The target was the DUF2188 domain-containing protein from Brevundimonas.

Target sequence: MEKITVAVLRTQGGWRVMKDDRQIGEYDFRVDAEDAGLKLTRHNHLSGRDVELLVQTDGSHDVTPLRGWETVH

Starting nanobody, numbered sequentially along the chain: QLQLVESGGGLVQAGGSMRLSCAASGTISNYFVGWHRQAPGKQRELVAKILRNYTSYDDSVKGRFTISRDNTKNTVYLQMNSLKVEDTAVYYCAAVDMSDPDGRYWGQGTQVTVSS

Structure prediction before any mutation:
């Protein structure tokens, strides 16, 4: 089964969280978008889905996997 | 409106290779793009996706299929190696603009037939 991809992406005015091709939310600050992305990723993992969390790298259009979301409380 | 046109399908022997193209009418660099397939009597399934530099695959094609994007040609590719009869399907590309994700664009599809 395809992994769910949760992506935290920079926008012109802030940050956006996507679940695959669907927008979940927009945020003014990176820390709030990352927190939302972590919670969404953990939620889907606990519901039995294979999931990946990606965060846009500073100064780049590229994304990088963020590790450690299984242990966030 | 973004238009997508798939090409490159056809008949291929099992074990063979084929490359599909999804040509877009405009800039596609900030799009989430997926290759889907629909076999006779089955539901359409996502087999590969690309977002920026990230790619991901369904387990049934992992190691055999590779998705890539050429932003200078506004084209996304699906390289299919070690083809099996069960890969026989109509293949569709779909794209969503990550800057404006309310709509999804589909191509009309290209037939891939793998003979034993």
């Amino acid at each position: 089964m395809e992994k769910i991809t949760v992506a935290v992406l920079r926008t012109q005015g802030g940050w956006r969280v996507m679940k695959d091709d669907r927008q979940i939310g927009e945020y003014d600050f990176r820390v709030d978008a990352e927190d939302a992305g972590l919670k969404l990723t953990r939620h889907n993992h606990l519901s039995g889905r294979d999931v990946e969390l990606l965060v846009q790298t500073d100064g780049s259009h590229d994304v990088t996997p963020l590790r450690g979301w299984e242990t966030v409380h | 409106q973004l238009q997508l046109v798939e090409s490159g399908g056809g008949l291929v022997q099992a074990g063979g290779s084929m490359r599909l193209s999804c040509a877009a009418s405009g800039t596609i660099s900030n799009y989430f793009v997926g290759w889907h397939r629909q076999a006779p009597g089955k539901q359409r399934e996502l087999v590969a996706k690309i977002l920026r530099n990230y790619t991901s695959y369904d387990d049934s094609v992992k190691g055999r299929f590779t998705i890539s994007r050429d932003n200078t040609k506004n084209t996304v590719y699906l390289q299919m190696n070690s083809l099996k009869v069960e890969d026989t399907a109509v293949y569709y590309c779909a794209a969503v603009d990550m800057s404006d994700p309310d709509g999804r664009y589909w191509g009309q599809g290209t037939q891939v037939t793998v003979s034993s």

All structures and effects on binding were computed rather than measured, and may be mistaken.

## Round 1: Asn53→Ser

In CDR2 of the starting binder, which served as the first reference, Asn53 rested against target Asp62 and Val63 and hydrogen-bonded to the Val63 backbone. With Asn53→Ser, engagement was predicted to be roughly preserved, and the change was not kept. Serine hydrogen-bonded to Asp62 through both side chain and backbone, perhaps offsetting the lost Val63 contacts.

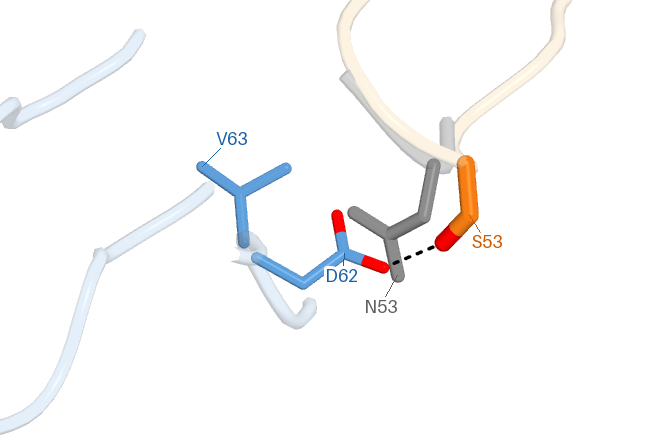
Asn53→Ser with target Asp62 and Val63; the old side chain is gray, the new one orange and target residues blue. These views use one predicted model apiece and draw its polar contacts as dashes; only those that persist from model to model count as bonds in the text.

## Round 2: Arg52→Asn

The neighboring Arg52 lay against target His61 and Val63 and hydrogen-bonded to the His61 backbone. Of the reference and the Arg52→Asn variant, the better predicted binder was the reference. The variant could not be placed reliably on the target, so a loss of packing by the short, polar side chain was only a possible explanation.

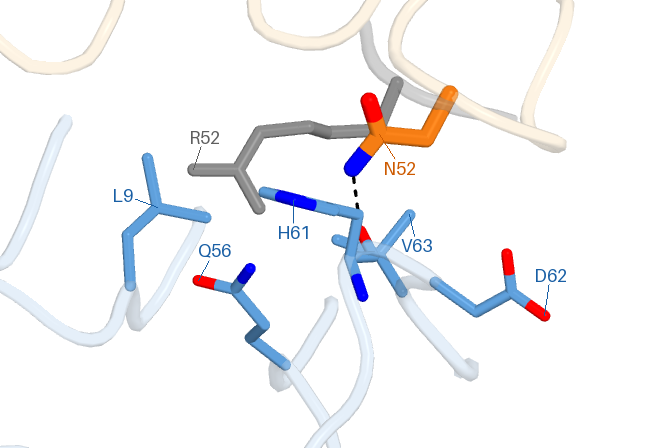
Arg52→Asn with target Gln56, His61 and Val63.

## Round 3: Arg52→Val + Tyr57→Asn

The same arginine was replaced together with Tyr57, whose backbone hydrogen-bonded to target Glu2. Benchmarked against the reference, Arg52→Val + Tyr57→Asn ranked about equally for predicted binding and was not adopted. Val52 packed against target His61 and Asp62, while Asn57 only grazed Glu2. Nonpolar packing may have substituted for arginine, although the two changes could not be separated.

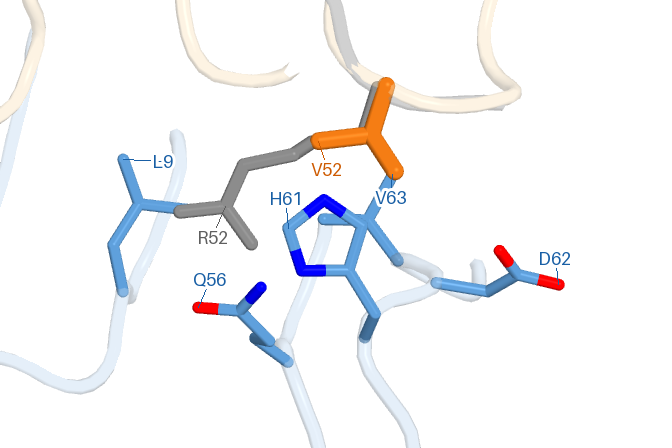
Arg52→Val with target His61, Asp62 and Val63.

## Round 4: Ser99→Asn

Ser99, in CDR3, made marginal contact with target Arg16. Carrying Ser99→Asn, the binder was expected to bind more strongly, and it became the reference. Asparagine's contact with Arg16 was just as marginal, leaving the gain unexplained.

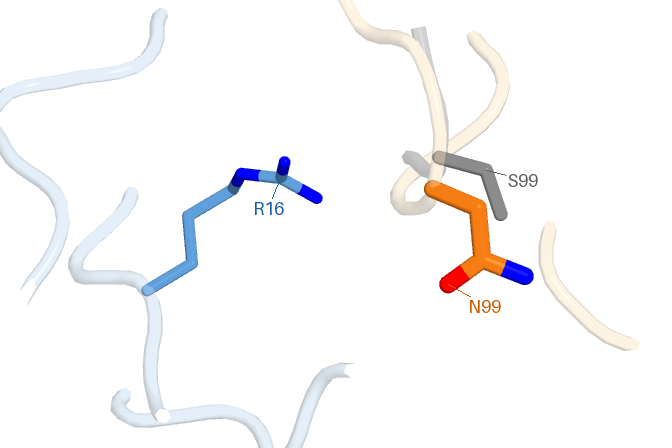
Ser99→Asn with target Arg16.

## Round 5: Lys49→Arg

Lys49 of CDR2 formed a salt bridge with target Asp20, lay against Glu2, and hydrogen-bonded to Thr5 and the Lys3 backbone. What followed from Lys49→Arg was a large predicted impairment, with no dependable model of the complex. The charge was conserved, suggesting that the broader guanidinium group fitted poorly among the partners surrounding lysine's compact amino group.

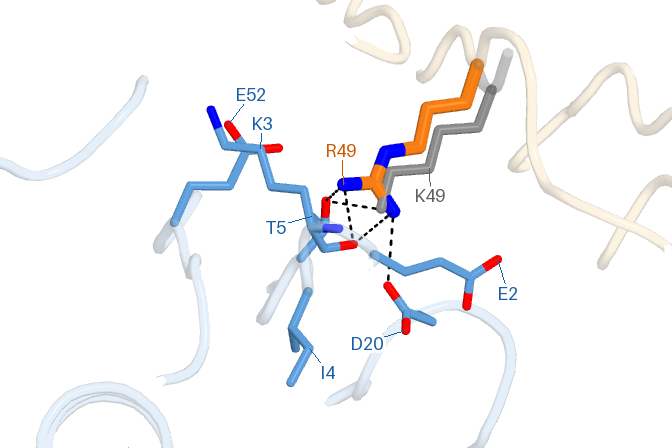
Lys49→Arg with target Glu2, Lys3, Thr5 and Asp20.

## Round 6: Ser29→Gln + Asn53→Val

Ser29 of CDR1 brushed target His61, while binder Asn53 met target Asp62 and bonded to the Val63 backbone. Ser29→Gln + Asn53→Val hurt predicted binding severely and left the binding mode uncertain. Valine lacks the side-chain hydrogen bonding available to asparagine and serine, but the larger glutamine could also have been responsible.

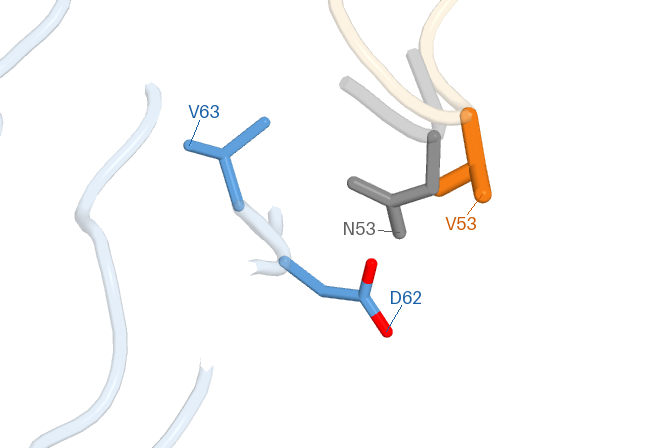
Asn53→Val with target Asp62 and Val63.

## Round 7: Arg52→Ser + Asn99→Ile

In the reference, Arg52 leaned on target His61 and hydrogen-bonded to its backbone and to Gln56; binder Asn99 skimmed target Arg16. With Arg52→Ser + Asn99→Ile, engagement was predicted to be greatly impaired. No trustworthy pose emerged. Serine may have been too short to replace arginine's contacts, though a cost from isoleucine could not be excluded.

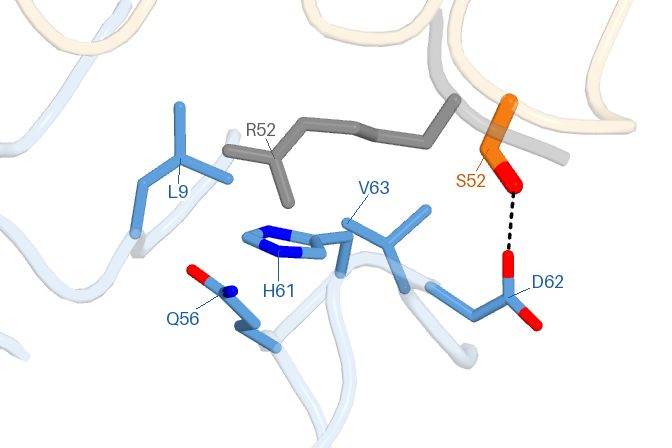
Arg52→Ser with target Gln56 and His61.

## Round 8: Tyr54→Asp

Tyr54 of CDR2 lay across target strand residues Thr5, Glu52 and Leu54. Between the reference and the Tyr54→Asp variant, the reference was by far the better predicted binder. The variant's placement was unresolved, but aspartate would remove the broad ring and bring a negative charge near Glu52, both plausibly unfavorable.

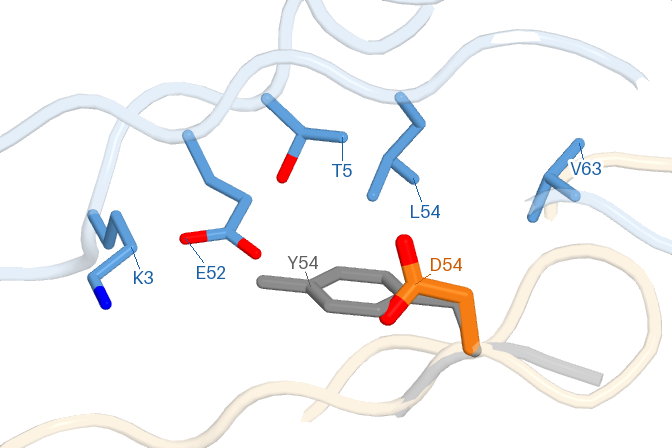
Tyr54→Asp, laid onto the earlier design's pose, with target Thr5, Glu52 and Leu54.

## Round 9: Pro101→Asn

Pro101 of CDR3 nestled against target Arg16, Met18 and Gln23. Set against the reference, the Pro101→Asn variant ranked far lower for computed binding. Asparagine made only glancing contact with target Gln23 and Glu26. Proline's ring probably supplied a compact nonpolar surface, and may also have held the loop in shape by restricting its backbone.

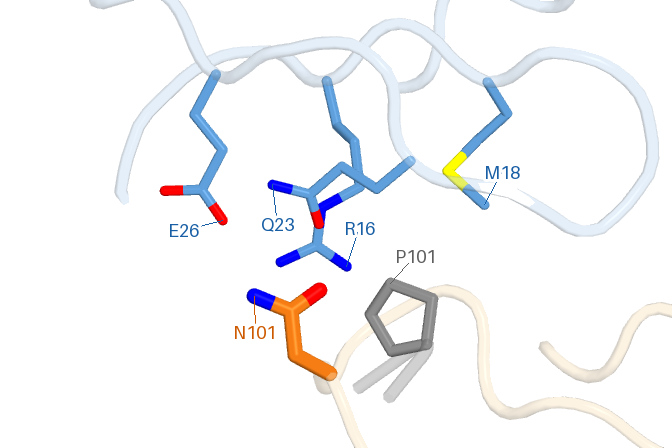
Pro101→Asn with target Arg16, Met18, Gln23 and Glu26.

## Round 10: Tyr54→Met

Tyr54→Met exchanged the ring covering target Thr5, Glu52 and Leu54 for a flexible nonpolar chain. So changed, the binder was expected to bind much less strongly. Methionine retained Leu54 but contacted target Val63 and Pro65 in place of Thr5 and Glu52. Together with the aspartate result, this suggested that the site required tyrosine's shape and that hydrophobicity alone was insufficient.

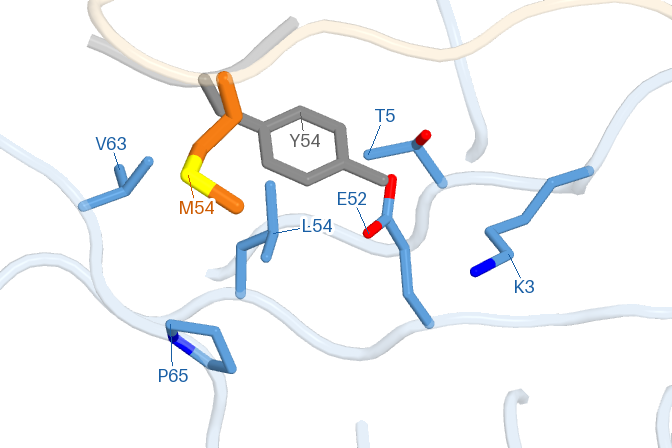
Tyr54→Met with target Thr5, Glu52, Leu54, Val63 and Pro65.

## Round 11: Asn30→Asp + Val96→Thr

Asn30 of CDR1 scarcely reached target His61, and Val96 of CDR3 sat against target Asp21. The predicted consequence of Asn30→Asp + Val96→Thr was enhanced binding, and both changes entered the reference. Asp30 packed against His61 and hydrogen-bonded to it. Thr96 kept the Asp21 packing and added a hydrogen bond, and binder Met98 also gained contact with Asp21. Aspartate is a good acceptor for histidine, and threonine offers a carboxylate a hydroxyl while retaining valine's shape, so either change or both could have contributed.

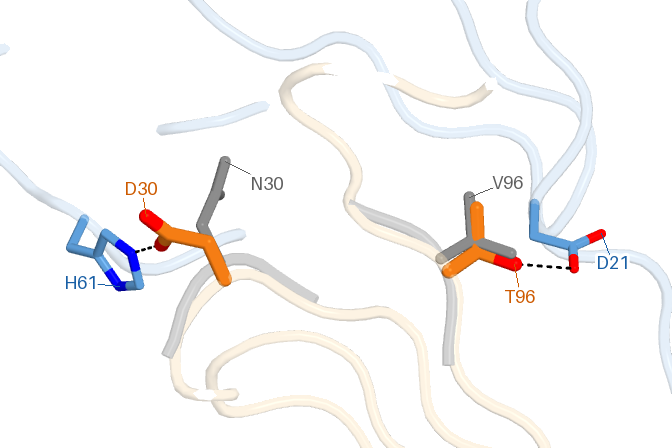
Asn30→Asp + Val96→Thr with target His61 and Asp21.

## Round 12: Phe32→Val

Phe32 of CDR1 rested on the target loop residues Asp20 and Asp21. Phe32→Val was very damaging to predicted binding, and the complex could not be modelled with confidence. The small, branched side chain presumably failed to span the surface that the ring had covered.

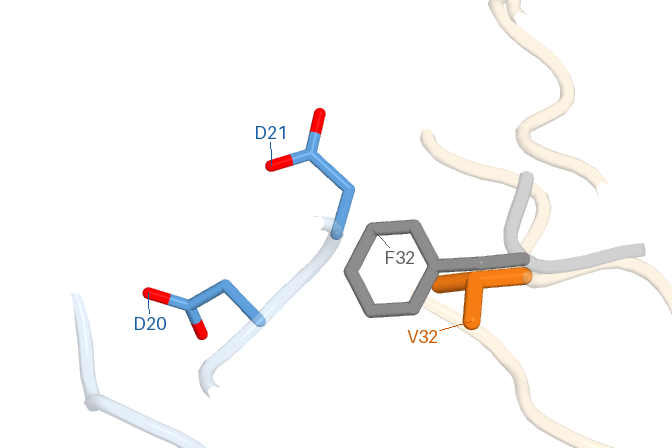
Phe32→Val with target Asp20 and Asp21.

## Round 13: Phe32→Lys

Phe32→Lys placed a positive charge where the ring had met the same two target aspartates. Engagement was predicted to be sharply reduced. Lysine did form a salt bridge with Asp21 and a hydrogen bond to the Asp20 backbone, and the backbone of binder Asn99 bonded to target Arg16. However, binder Tyr54 lost its packing on target Thr5, and binder Ser56 and Asp58 lost hydrogen bonds to target Glu2. Local charge pairing apparently could not replace a ring that helped seat the wider interface.

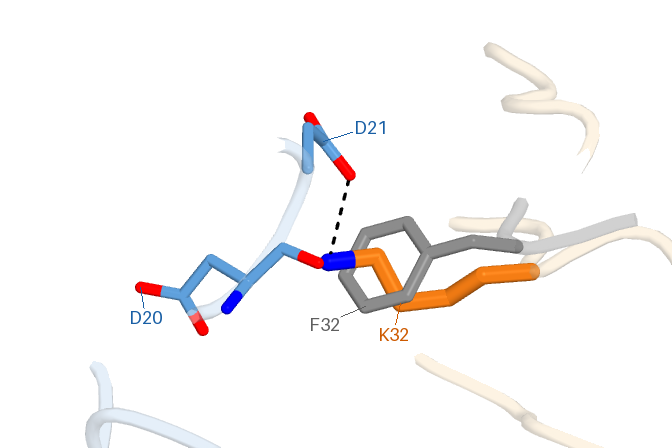
Phe32→Lys with target Asp20 and Asp21.

## Round 14: Met98→Leu

Met98 of CDR3 touched target Leu9, Met18 and Asp21, and its backbone hydrogen-bonded to Arg16. Of the reference and the Met98→Leu variant, the better predicted binder was the variant, which became the new reference. Leucine kept only the Leu9 packing and the backbone bond. Elsewhere, binder Leu51 came to rest on target Val63, and binder Arg104 approached the like-charged target Arg22. The less flexible leucine may have allowed better overall seating, since its own contacts did not explain the gain.

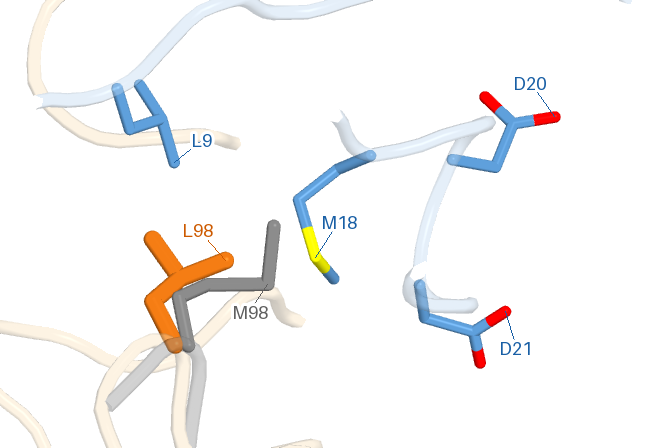
Met98→Leu with target Leu9, Met18 and Asp21.

## Round 15: Arg52→Asn

Arg52 now lay against target His61, hydrogen-bonding to its side chain and backbone and to Gln56. Compared with this reference, the Arg52→Asn variant ranked far lower for predicted binding. Asparagine retained the His61 packing and backbone bond but lost the other two bonds, and binder Leu51 parted from target Val63. Insufficient reach was a likely cause, consistent with round 2.

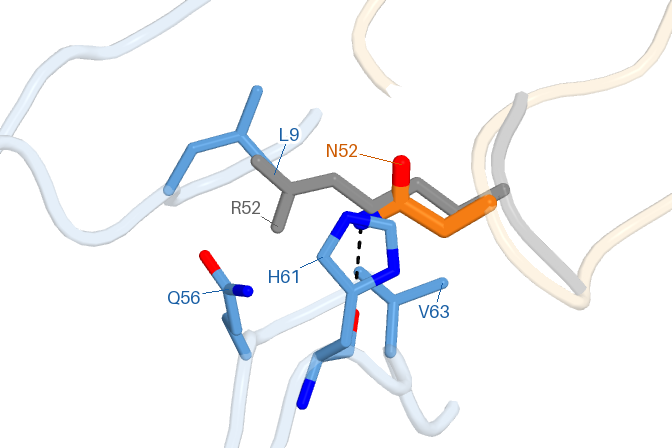
Arg52→Asn with target Gln56, His61 and Val63.

## Round 16: Asp100→Asn

Asp100 of CDR3 lay at the limit of contact with target Arg16. With Asp100→Asn, the binder was expected to bind about as strongly, and the reference stood. Asparagine remained peripheral, suggesting that the charge had contributed little. Binder Asp58 was also no longer close to the like-charged target Glu2, without net benefit.

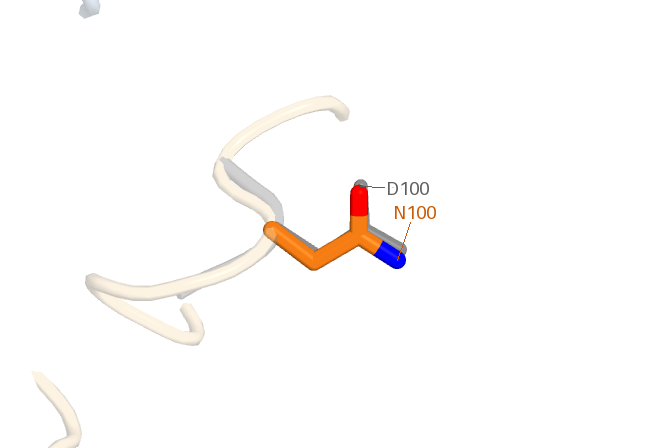
Asp100→Asn, with no target residue near enough to be drawn.

## Round 17: Asn99→Gln

Asn99→Gln lengthened an amide side chain that only grazed target Arg16. Essentially no net effect on predicted binding followed, and asparagine was retained. Glutamine engaged Arg16 just as lightly, so the extra methylene apparently found nothing to pack against.

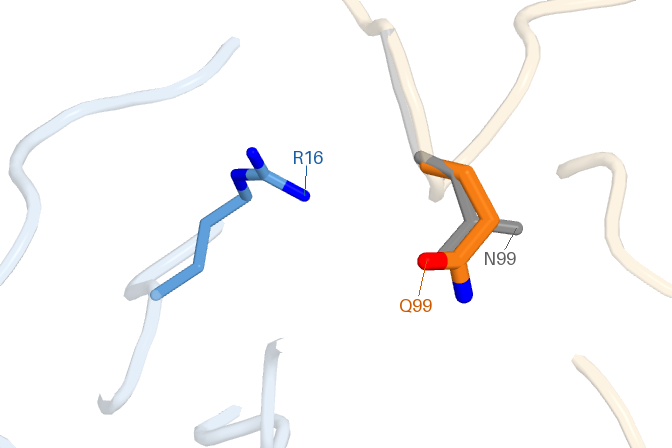
Asn99→Gln with target Arg16.

## Round 18: Phe32→Leu + Asn53→Lys

Binder Phe32 covered target Asp20 and Asp21, while binder Asn53 contacted target Asp62 and the Val63 backbone. Phe32→Leu + Asn53→Lys weakened predicted binding greatly, and no reliable arrangement was obtained. Loss of the ring was a plausible cause given rounds 12 and 13, but the lysine was never examined alone.

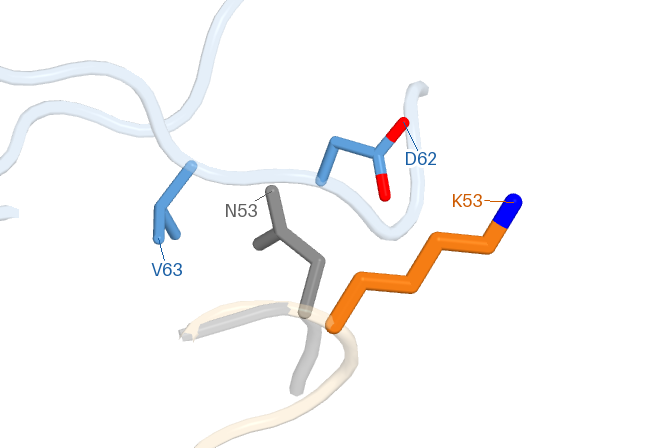
Asn53→Lys with target Asp62 and Val63.

## Round 19: Ser56→Tyr

Ser56 of CDR2 hydrogen-bonded to target Glu2. With Ser56→Tyr, engagement was predicted to be heavily impaired, and the binder's position became uncertain. Tyrosine carries its hydroxyl much farther from the backbone, so it probably both missed the bond and crowded the target's N-terminus.

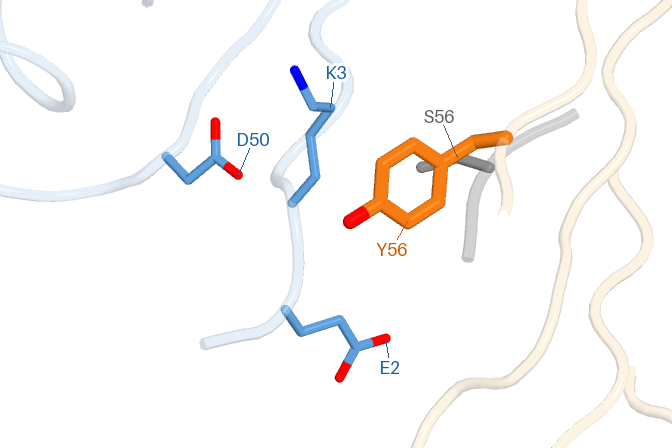
Ser56→Tyr with target Glu2, Lys3 and Asp50.

## The resulting design

The best design combined Asn30→Asp + Val96→Thr + Met98→Leu + Ser99→Asn. It ranked far above the start for predicted binding, and its interface was modelled with confidence.

Final sequence: QLQLVESGGGLVQAGGSMRLSCAASGTISDYFVGWHRQAPGKQRELVAKILRNYTSYDDSVKGRFTISRDNTKNTVYLQMNSLKVEDTAVYYCAATDLNDPDGRYWGQGTQVTVSS

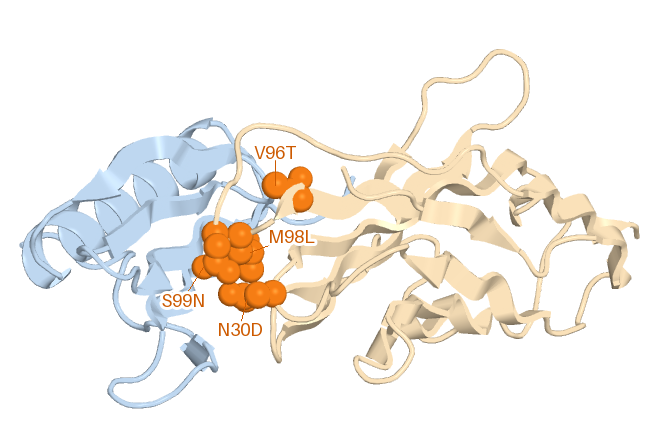
The final complex, with the target pale blue, the binder pale orange and side chains differing from the start as orange spheres.

The predictions favored a binder with rings at three packing sites: Phe32 on target Asp20 and Asp21, Tyr54 across target Thr5, Glu52 and Leu54, and Pro101 against target Arg16, Met18 and Gln23. They also favored polar side chains of suitable reach: Lys49 between target Glu2 and Asp20, a small Ser56 beside target Glu2, and a long Arg52 spanning target Gln56 and His61, although valine was tolerated there in one paired change. Binder position 53 accepted asparagine or serine, both small hydrogen-bonding residues.

Around these positions, the predictions preferred Asp30 and Thr96, assessed only together, as hydrogen-bond partners for target His61 and Asp21, along with leucine at 98 beside target Leu9 and an amide at 99. They disfavored removing the rings, even to gain a salt bridge, enlarging binder residues 49 or 56, and placing a short polar side chain at 52.